The binder, a 121-residue nanobody, covered a surface of helices, loops and a short stretch of strand on an M48 family metallopeptidase from a Chloroflexota bacterium. All structures came from computation, as did every verdict on whether a change strengthened, weakened or maintained binding; nothing was measured.

Target sequence: MPSPRTKPAGPETFTLTGADGATVQVRVVRSARRTKSIAAGWAGPGLIEVRAPLATSQREVKRAVEKLLPRLERSQARRPPPSDDEAERRAQQLNARHFGGQLAWQSIRFVSNQRSRYGSCTPGSGTIRISDRLRVVPVWVLDYVLMHELAHLREPNHSPAFWALVNRYPLAERARGFLLGMAHAGHLPHEEDDDAN

Starting nanobody: QVQLQESGGGLVQPGGSLRLSCAASGRTSDIEAMSWFRQAPGKEREFVAVAARGGSITFYADSVQGRFTVSRDDAKNTVYLQMNSLKPEDTAVYYCAIIDDGGLSIDPRYWGQGTQVTVSA

Modelled complex:
């Protein structure tokens, strides 16, 4: 039963134009165990993964995805990407819940020019900058990054005291795992598939 | 402010095993994750495995899943890569790398100098 692990050509992909004109990438995964149905879902920002039978033509796959795309886009668009104002509101809620409302800051903004970090805090000016890559993650991941930067207003170093503050957020460990998965090779945790796998 | 020193590389036959180690020294309190990357001749450096602080959260590249195990000893600030069922395609320079700030760093910030692994008959 063992086969060489050597993979031949790269995965089958194509692009589609969404209802709003945005480009969507599609990655096709074919399986001999799948006999009739084509299933599609989001595998990451702007990326749809399609599971299809081996015998299904590329034309049939593309047609099926085009038919499903409006539903997939509606499910992704149910929650608009957070604005700077929404990040501020969430930070105020975290401050009230976890810091007794005692923290103060000048501004929180999403930025596009931060390549090496998901968030940063400049304590002298009280400015917090959040990578705009976090506009497409679950809000509980955004909240973790906000907690991390808020904690720097009290603890500038990653001391045990700093981590005690951050870990007041109940989903901190899960969010750290999500961020590590997002950073490394597109192998994001799949929340919808926990029970299926 | 963080120095990384890899060890454990070498020449091994296909199907064999190696265990790599990487010790971190210097300012180690910020280390959220320790990771392994590799670079084969003429190819781009690619992710292999990562272990988060505490060692309970790990991720692996598809090409090594099930054959490699990453672990860490936080008391020694050391990450290990147990490589089993080695194949010629695993031949590369293996680098240890540090992701800091609780997963807030996107790219690894510190890199070791690498250790050569060669899988050849």
């Amino acid at each position: 039963m063992p086969s060489p692990r050597t993979k031949p050509a790269g995965p089958e992909t194509f692009t589609l134009t969404g209802a709003d004109g945005a480009t969507v990438q599609v990655r096709v995964v074919r399986s001999a165990r799948r006999t009739k149905s084509i299933a599609a879902g989001w595998a990451g920002p702007g990326l749809i993964e399609v599971r299809a039978p081996l015998a299904t033509s590329q034309r049939e796959v593309k047609r099926a995805v085009e038919k499903l795309l409006p539903r997939l886009e509606r499910s992704q668009a149910r929650r608009p990407p957070p604005s700077d104002d929404e990040a501020e509101r969430r930070a105020q809620q975290l401050n009230a819940r976890h810091f007794g409302g005692q923290l103060a800051w000048q501004s929180i903004r999403f930025v596009s020019n931060q390549r090496s970090r998901y968030g940063s805090c400049t304590p002298g000016s009280g400015t917090i900058r959040i990578s705009d890559r976090l506009r497409v993650v679950p809000v509980w991941v955004l909240d973790y990054v906000l907690m991390h930067e808020l904690a720097h207003l009290r603890e500038p170093n990653h001391s045990p005291a700093f981590w005690a503050l951050v870990n007041r957020y109940p989903l901190a460990e899960r969010a750290r795992g999500f961020l590590l998965g997002m950073a490394h090779a597109g192998h994001l945790p799949h929340e919808e598939d926990d029970d299926a796998n | 402010q963080v120095q990384l020193q890899e060890s454990g590389g070498g020449l091994v036959q296909p199907g064999g095993s190696l265990r790599l180690s990487c010790a971190a020294s210097g300012r180690t309190s910020d280390i959220e994750a320790m990771s392994w990357f590799r670079q084969a001749p003429g190819k781009e450096r690619e992710f292999v495995a990562v272990a988060a602080r505490g060692g309970s959260i790990t991720f692996y590249a598809d090409s090594v899943q099930g054959r490699f195990t990453v672990s860490r000893d936080d008391a020694k600030n050391t990450v290990y890569l147990q490589m089993n069922s080695l194949k010629p395609e695993d031949t590369a320079v293996y680098y240890c790398a540090i992701i800091d700030d609780g997963g807030l760093s996107i790219d690894p910030r510190y890199w070791g100098q690498g250790t050569q692994v060669t899988v050849s008959a």

Both chains are numbered sequentially, without an antibody numbering scheme. At the outset, the nanobody's CDR3 lay against target residues Ser116 to Tyr118, Tyr144, Val145, His148 and His158. Its CDR2, with parts of CDR1 and the framework, covered the target's helical face from Glu173 to His184. All substitutions were made in the binder, and each mutant was compared with the parent sequence, meaning the best design up to that point.

## Mutant 1

With I57K, F59N, G103H and L104V, predicted affinity decreased sharply. No reliable complex was obtained. In the parent sequence, binder Ile57 and Phe59 covered the target helix around Gly177, while Leu104 rested against target Tyr118, Tyr144, Val145 and His148. Polar replacements on the helix and a shorter side chain at 104 may both have cost nonpolar contact.

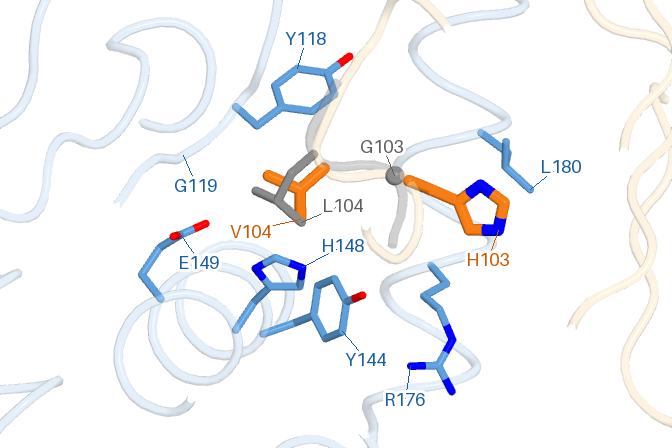
L104V and G103H near target Tyr118, Tyr144 and His148, with old side chains in gray, new ones in orange and target residues in blue. Here and below, any dashes link polar atoms that lie close in one sampled model; the text goes by what most predictions agree on, which may be fewer bonds.

## Mutant 2

The combination of F59A and L104Y ranked worse. Its position on the target was uncertain. Alanine lacks the ring with which binder Phe59 had covered target Leu180, and tyrosine may have been too bulky for the site occupied by Leu104.

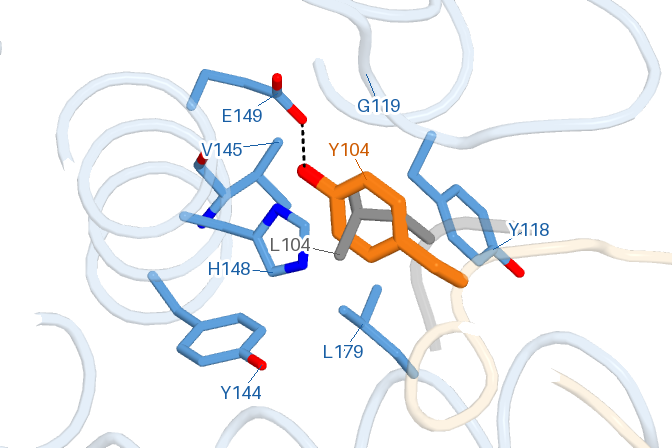
L104Y beside target Tyr118, Val145 and His148.

## Mutant 3

E32M with L104W was predicted to diminish binding greatly. The model could not place this mutant with confidence. Binder Glu32 had only grazed target Arg176, so the likelier cause was the large indole replacing the closely surrounded Leu104.

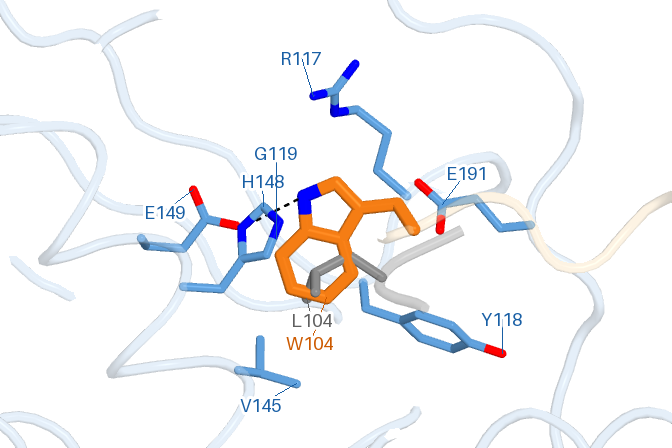
L104W with target Tyr118, Val145, His148 and Glu149.

## Mutant 4

V50A and F59M strengthened the modelled interaction, and both were carried forward. Yet each position made less contact: binder Ala50 only brushed target His184, and Met59 kept target Leu180 but lost Gly177 and Gly181. The binder shifted, bringing its Ser35 into a hydrogen bond with target His184 and its Leu104 against target Gly119, while its Asp101 and Gly102 lost bonds to target His158 and Tyr144. The smaller or more flexible side chains may have let it settle differently on the helix.

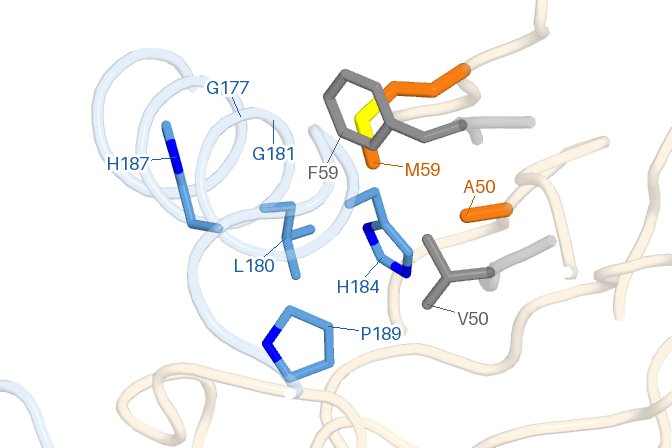
F59M and V50A facing target Gly177, Leu180, Gly181 and His184.

## Mutant 5

Predicted affinity decreased with A52Q and I106D. Binder Asp106 kept the backbone hydrogen bond to target Ser116 and formed a salt bridge with Arg133, but lost the isoleucine's packing against Arg115 and Arg117. Binder Gln52 made only glancing contact, and the pose moved. The new ion pair may not have repaid the cost of partly burying a carboxylate.

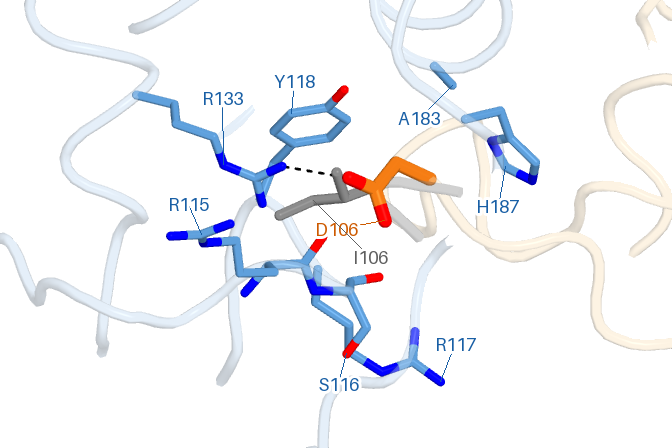
I106D among target Arg115, Ser116, Tyr118 and Arg133.

## Mutant 6

The mutant carrying S56H and G102S was expected to be a much weaker binder. No dependable binding mode emerged. Binder Ser56 had hydrogen-bonded to target Glu173, and Gly102 had lain near target Tyr144, His148, His158 and Trp163. Even a small side chain at 102 might crowd that space or restrict the bend of CDR3.

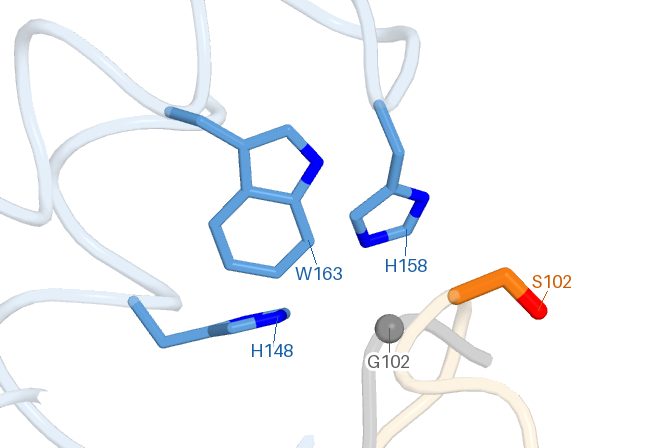
G102S near target His148, His158 and Trp163.

## Mutant 7

M59F, I99L, L104F and P108G together ranked far worse. The modelled complex was unreliable. Phenylalanine had been accommodated at binder position 59 in the starting design, and leucine was a conservative replacement for Ile99, which packed against target Leu180 and His184. Suspicion therefore fell on another aromatic ring at 104, although losing Pro108 could also have loosened CDR3.

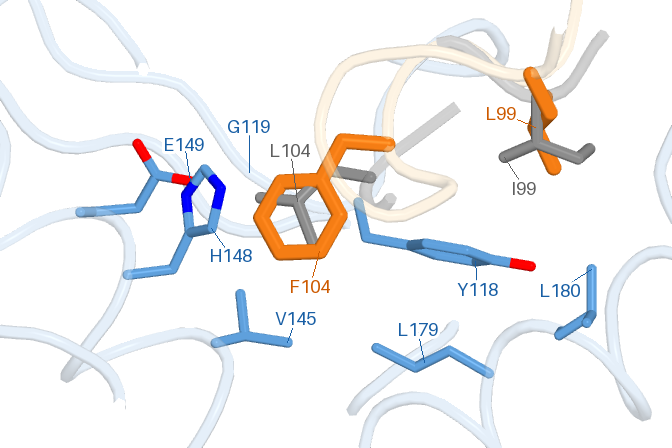
L104F and I99L with target Tyr118, Val145, His148 and Leu180.

## Mutant 8

The modelled interaction weakened with R53Y and S105W. Binder Trp105 gained packing against target Ser116 and Arg117, which the serine had not provided. However, binder Tyr53 made no lasting contact, whereas Arg53 had packed against target Trp163 and formed a backbone hydrogen bond with Arg176. Those losses, and Leu104's separation from target Gly119, probably outweighed any relief from having two arginines close together.

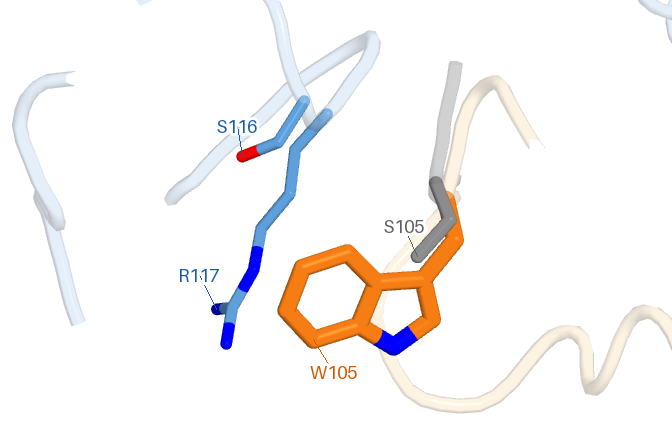
S105W next to target Ser116 and Arg117.

## Mutant 9

A52T, G102R and D107M caused a large decrease in predicted affinity. The binder's placement was left unresolved. Its Ala52 had made only slight contact and its Asp107 none that persisted. The most plausible problem was a long, charged arginine at 102, where glycine had sat close to target His148 and Trp163.

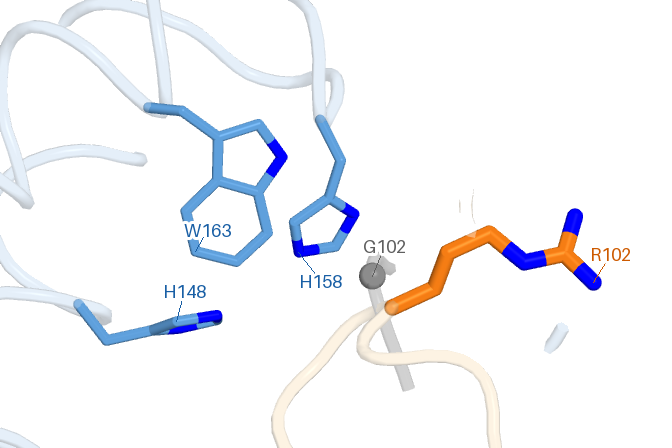
G102R with target His148, His158 and Trp163.

## Mutant 10

D30Y, I99R, I106V and D107H were predicted to boost binding, and this mutant became the parent sequence. Binder Tyr30 packed against target Trp163 and hydrogen-bonded to Arg176, replacing the aspartate's bond to His158. Binder Arg99 hydrogen-bonded to target His184 where isoleucine had packed. Val106 touched less of the target loop than isoleucine but kept the backbone bond to Ser116, and His107 made only light contact.

As the pose shifted, binder Asp101 and Gly102 regained backbone hydrogen bonds to target His148 and Tyr144. The aromatic contact and the reseated CDR3 could both have helped, but no substitution was tested alone.

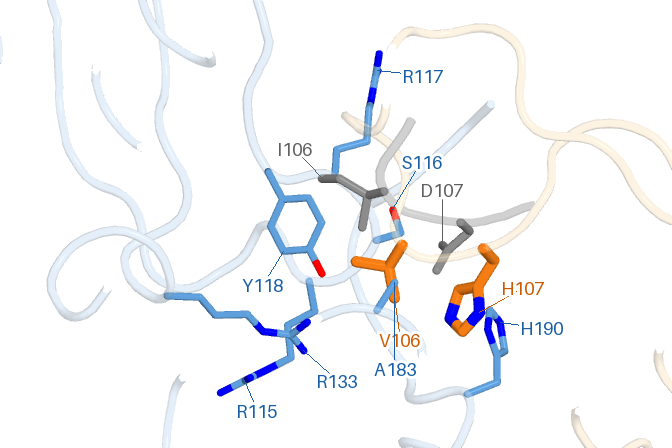
I106V and D107H near target Ser116, Tyr118 and His190, with the old binder superposed on the new pose.

## Mutant 11

Adding S29R and G102S made the modelled interaction much weaker. Binder Arg29 reached target Pro160, while Ser102 traded the glycine's backbone bond to target Tyr144 for one to His148 and packed against His158. In the shifted pose, binder Asp101 lost its bond to His148, and Leu104 lost contact with target Tyr118 and Tyr144. This suggested that a side chain at 102 displaced the loop and unseated the leucine.

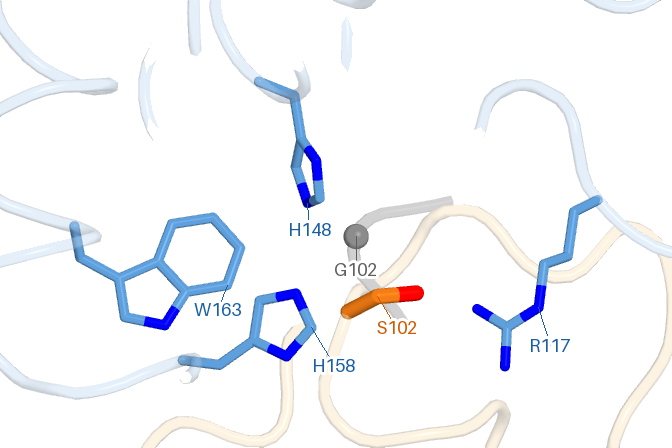
G102S near target His148, His158 and Trp163, with the old binder overlaid on the new pose.

## Mutant 12

With A33W, G102Q and S105D, the design ranked far worse. It had no well-defined pose. Besides giving position 102 a side chain, this mutant put tryptophan where the small binder Ala33 had met target Leu180, so crowding was plausible at either site.

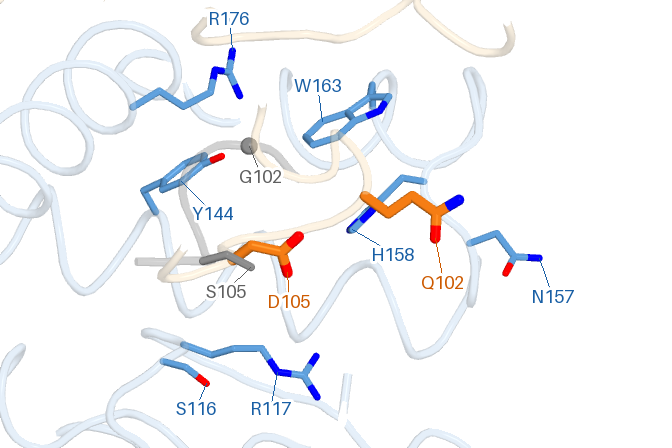
G102Q and S105D near target Ser116, Arg117, Tyr144 and His158, with the mutant superposed on the parent's pose.

## Mutant 13

S105N and V106Y were predicted to diminish binding substantially. Binder Asn105, like the serine, made little contact. Tyr106 made far more than valine, hydrogen-bonding to target Ser131 and the backbone of Gln114 and Arg117, and packing against Arg115 and Arg133. But the binder moved: its Gly102 and Leu104 lost target Tyr144, and its Asp101 lost the bond to His148. The extra contacts apparently came at the expense of the fit of the neighbouring CDR3 residues.

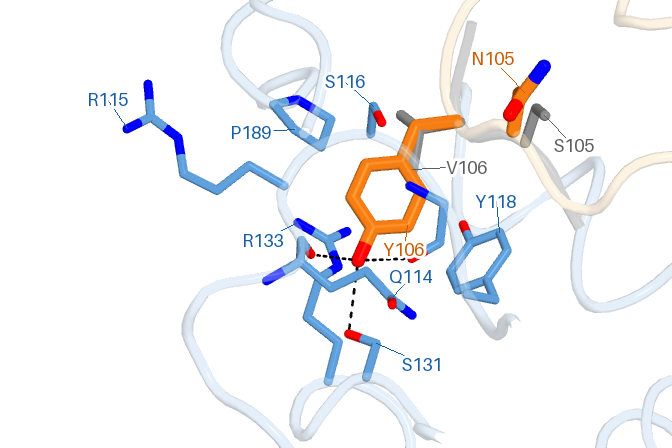
V106Y and S105N along target Gln114 to Tyr118, with Ser131 and Arg133.

## Mutant 14

Predicted affinity increased with A50V, I57V and Y110H, which all entered the parent sequence. Restoring binder Val50 recovered packing against target Leu180 and His184, while binder Val57 and His110 had no persistent target contact. Binder Glu32 and Phe37 lost contact with target Arg176 and His184, respectively. Better filling at 50 was the most direct explanation, and it suggested that alanine had not been essential to the earlier gain.

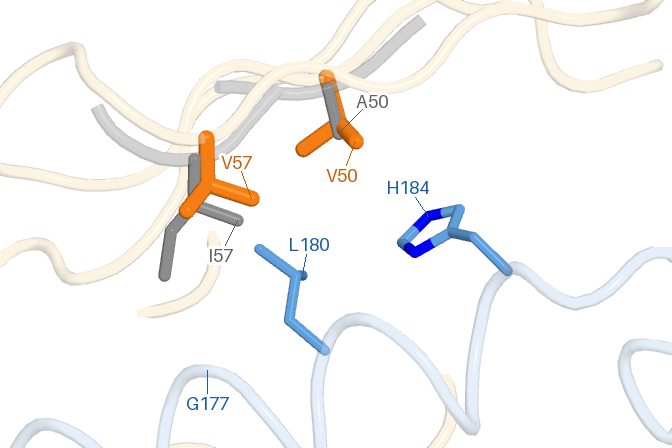
A50V and I57V opposite target Gly177, Leu180 and His184.

## Mutant 15

G102E, G103P and L104D were expected to give a far weaker binder. No trustworthy pose was found. Proline would constrain the glycine-rich tip of CDR3, while aspartate would put a charge where binder Leu104 had packed against target Tyr118, Tyr144 and Val145. The acidic target Glu149 nearby might have added repulsion.

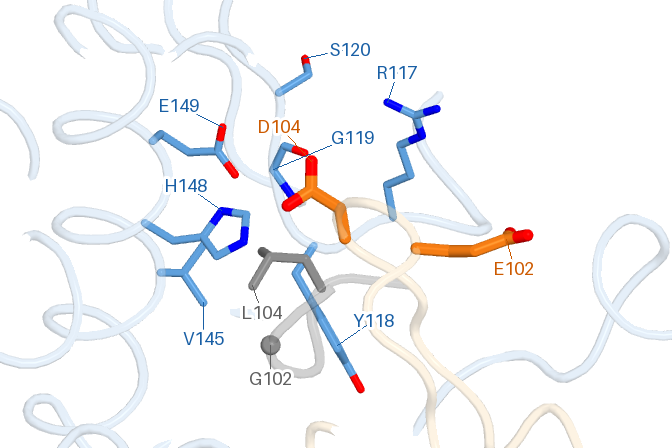
L104D and G102E with target Tyr118, Val145, His148 and Glu149.

## Mutant 16

The set Y30R, R99E, D100N and D101N ranked much worse. Binder Arg30 stayed against target Trp163 and formed a salt bridge with Glu173, but it faced the like charge of Arg176, to which tyrosine had hydrogen-bonded. Binder Glu99 lost the arginine's packing on target Leu180. Binder Asn101 bonded to target His158 instead of His148, and Asn100 remained peripheral. Repulsion and lost packing probably both contributed.

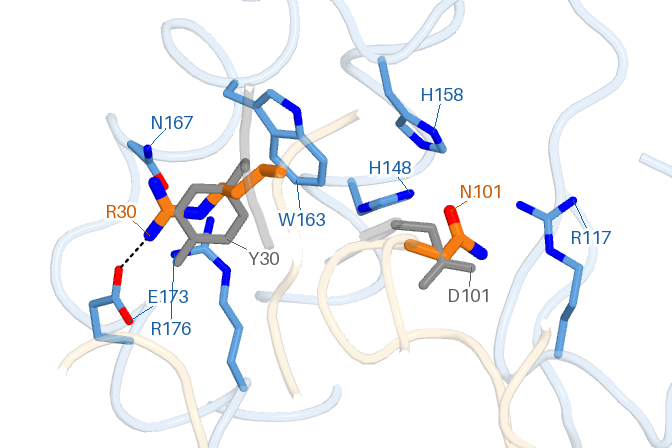
D101N and Y30R with target His148, His158, Trp163, Glu173 and Arg176.

## Mutant 17

Predicted affinity fell steeply with D101L, G102L, L104N and V106G. The complex could not be modelled with confidence. All four binder positions had made backbone hydrogen bonds, to target His148, Tyr144, Tyr118 and Ser116, respectively. Such bonds depend on loop shape, which these substitutions probably disturbed while also removing the nonpolar side chains at 104 and 106.

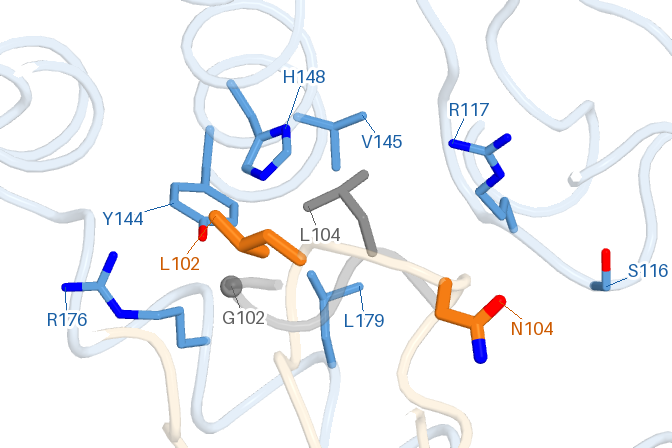
L104N and G102L near target Tyr144, Val145 and His148, with the mutant overlaid on the parent's pose.

## Mutant 18

S29F, V50D, D100F and D101H greatly weakened the modelled interaction. The binding mode was indeterminate. Aspartate at 50 put a charge where binder Val50 had packed against target Leu180 and His184, and the rings at 100 and 101 may have crowded target His148 and His158.

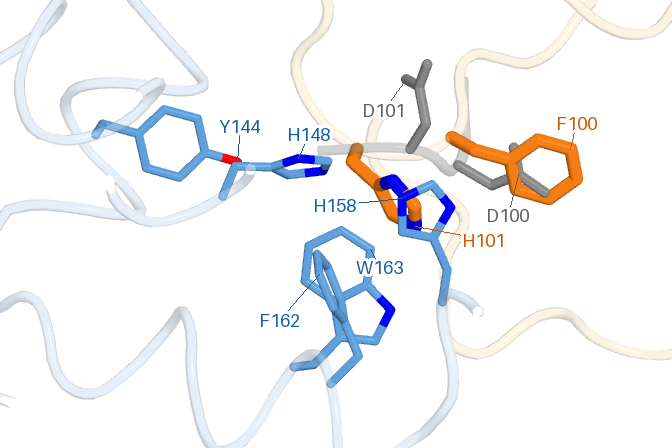
D101H and D100F near target His148, His158 and Trp163, with the mutant placed on the parent's pose.

## Final design and preferences of the target

Mutant 14 was the best design overall and ranked far better than the start, although its predicted interface was only moderately confident. It carried D30Y, I57V, F59M, I99R, I106V, D107H and Y110H.

Final nanobody: QVQLQESGGGLVQPGGSLRLSCAASGRTSYIEAMSWFRQAPGKEREFVAVAARGGSVTMYADSVQGRFTVSRDDAKNTVYLQMNSLKPEDTAVYYCAIRDDGGLSVHPRHWGQGTQVTVSA

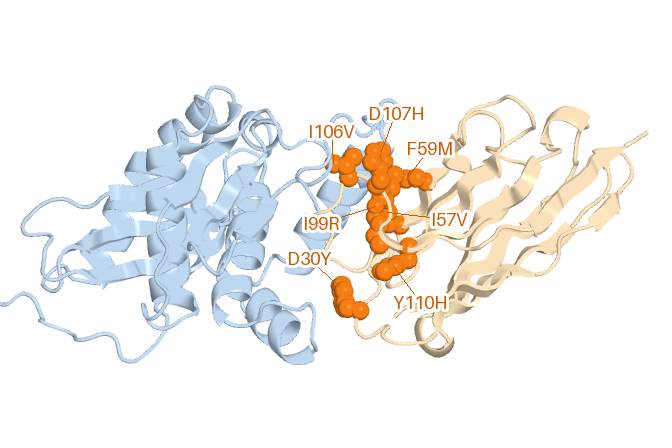
The final complex, with the target in pale blue, the binder in pale orange and side chains that differ from the start as orange spheres.

Because substitutions always came in groups, preferences at single positions remained inferences. Above all, the predictions favored an intact CDR3 tip, with binder Asp101, Gly102 and Leu104 making backbone hydrogen bonds to target His148, Tyr144 and Tyr118, and the leucine side chain lying among Tyr118, Gly119, Tyr144, Val145 and His148. Every mutant that replaced one of these three binder residues ranked worse, and smaller, aromatic and polar replacements at 104 all came with an uncertain pose. At binder position 106, the favored designs had valine or isoleucine against target Ser116 and Tyr118, rather than aspartate, tyrosine or glycine.

On the helical face, the predictions favored modest nonpolar side chains, with binder Ala33, Val50 and Met59 around target Leu180, joined by Arg99, and framework Phe47 against target His184. At the edges, the best design set binder Tyr30 against target Trp163 and Arg176, and His107 against target Pro189 and His190. The changes to avoid were any side chain at 102, acidic residues at the packing positions 50, 99, 104 and 106, and bulky additions that gained local contacts while pulling the CDR3 tip out of place.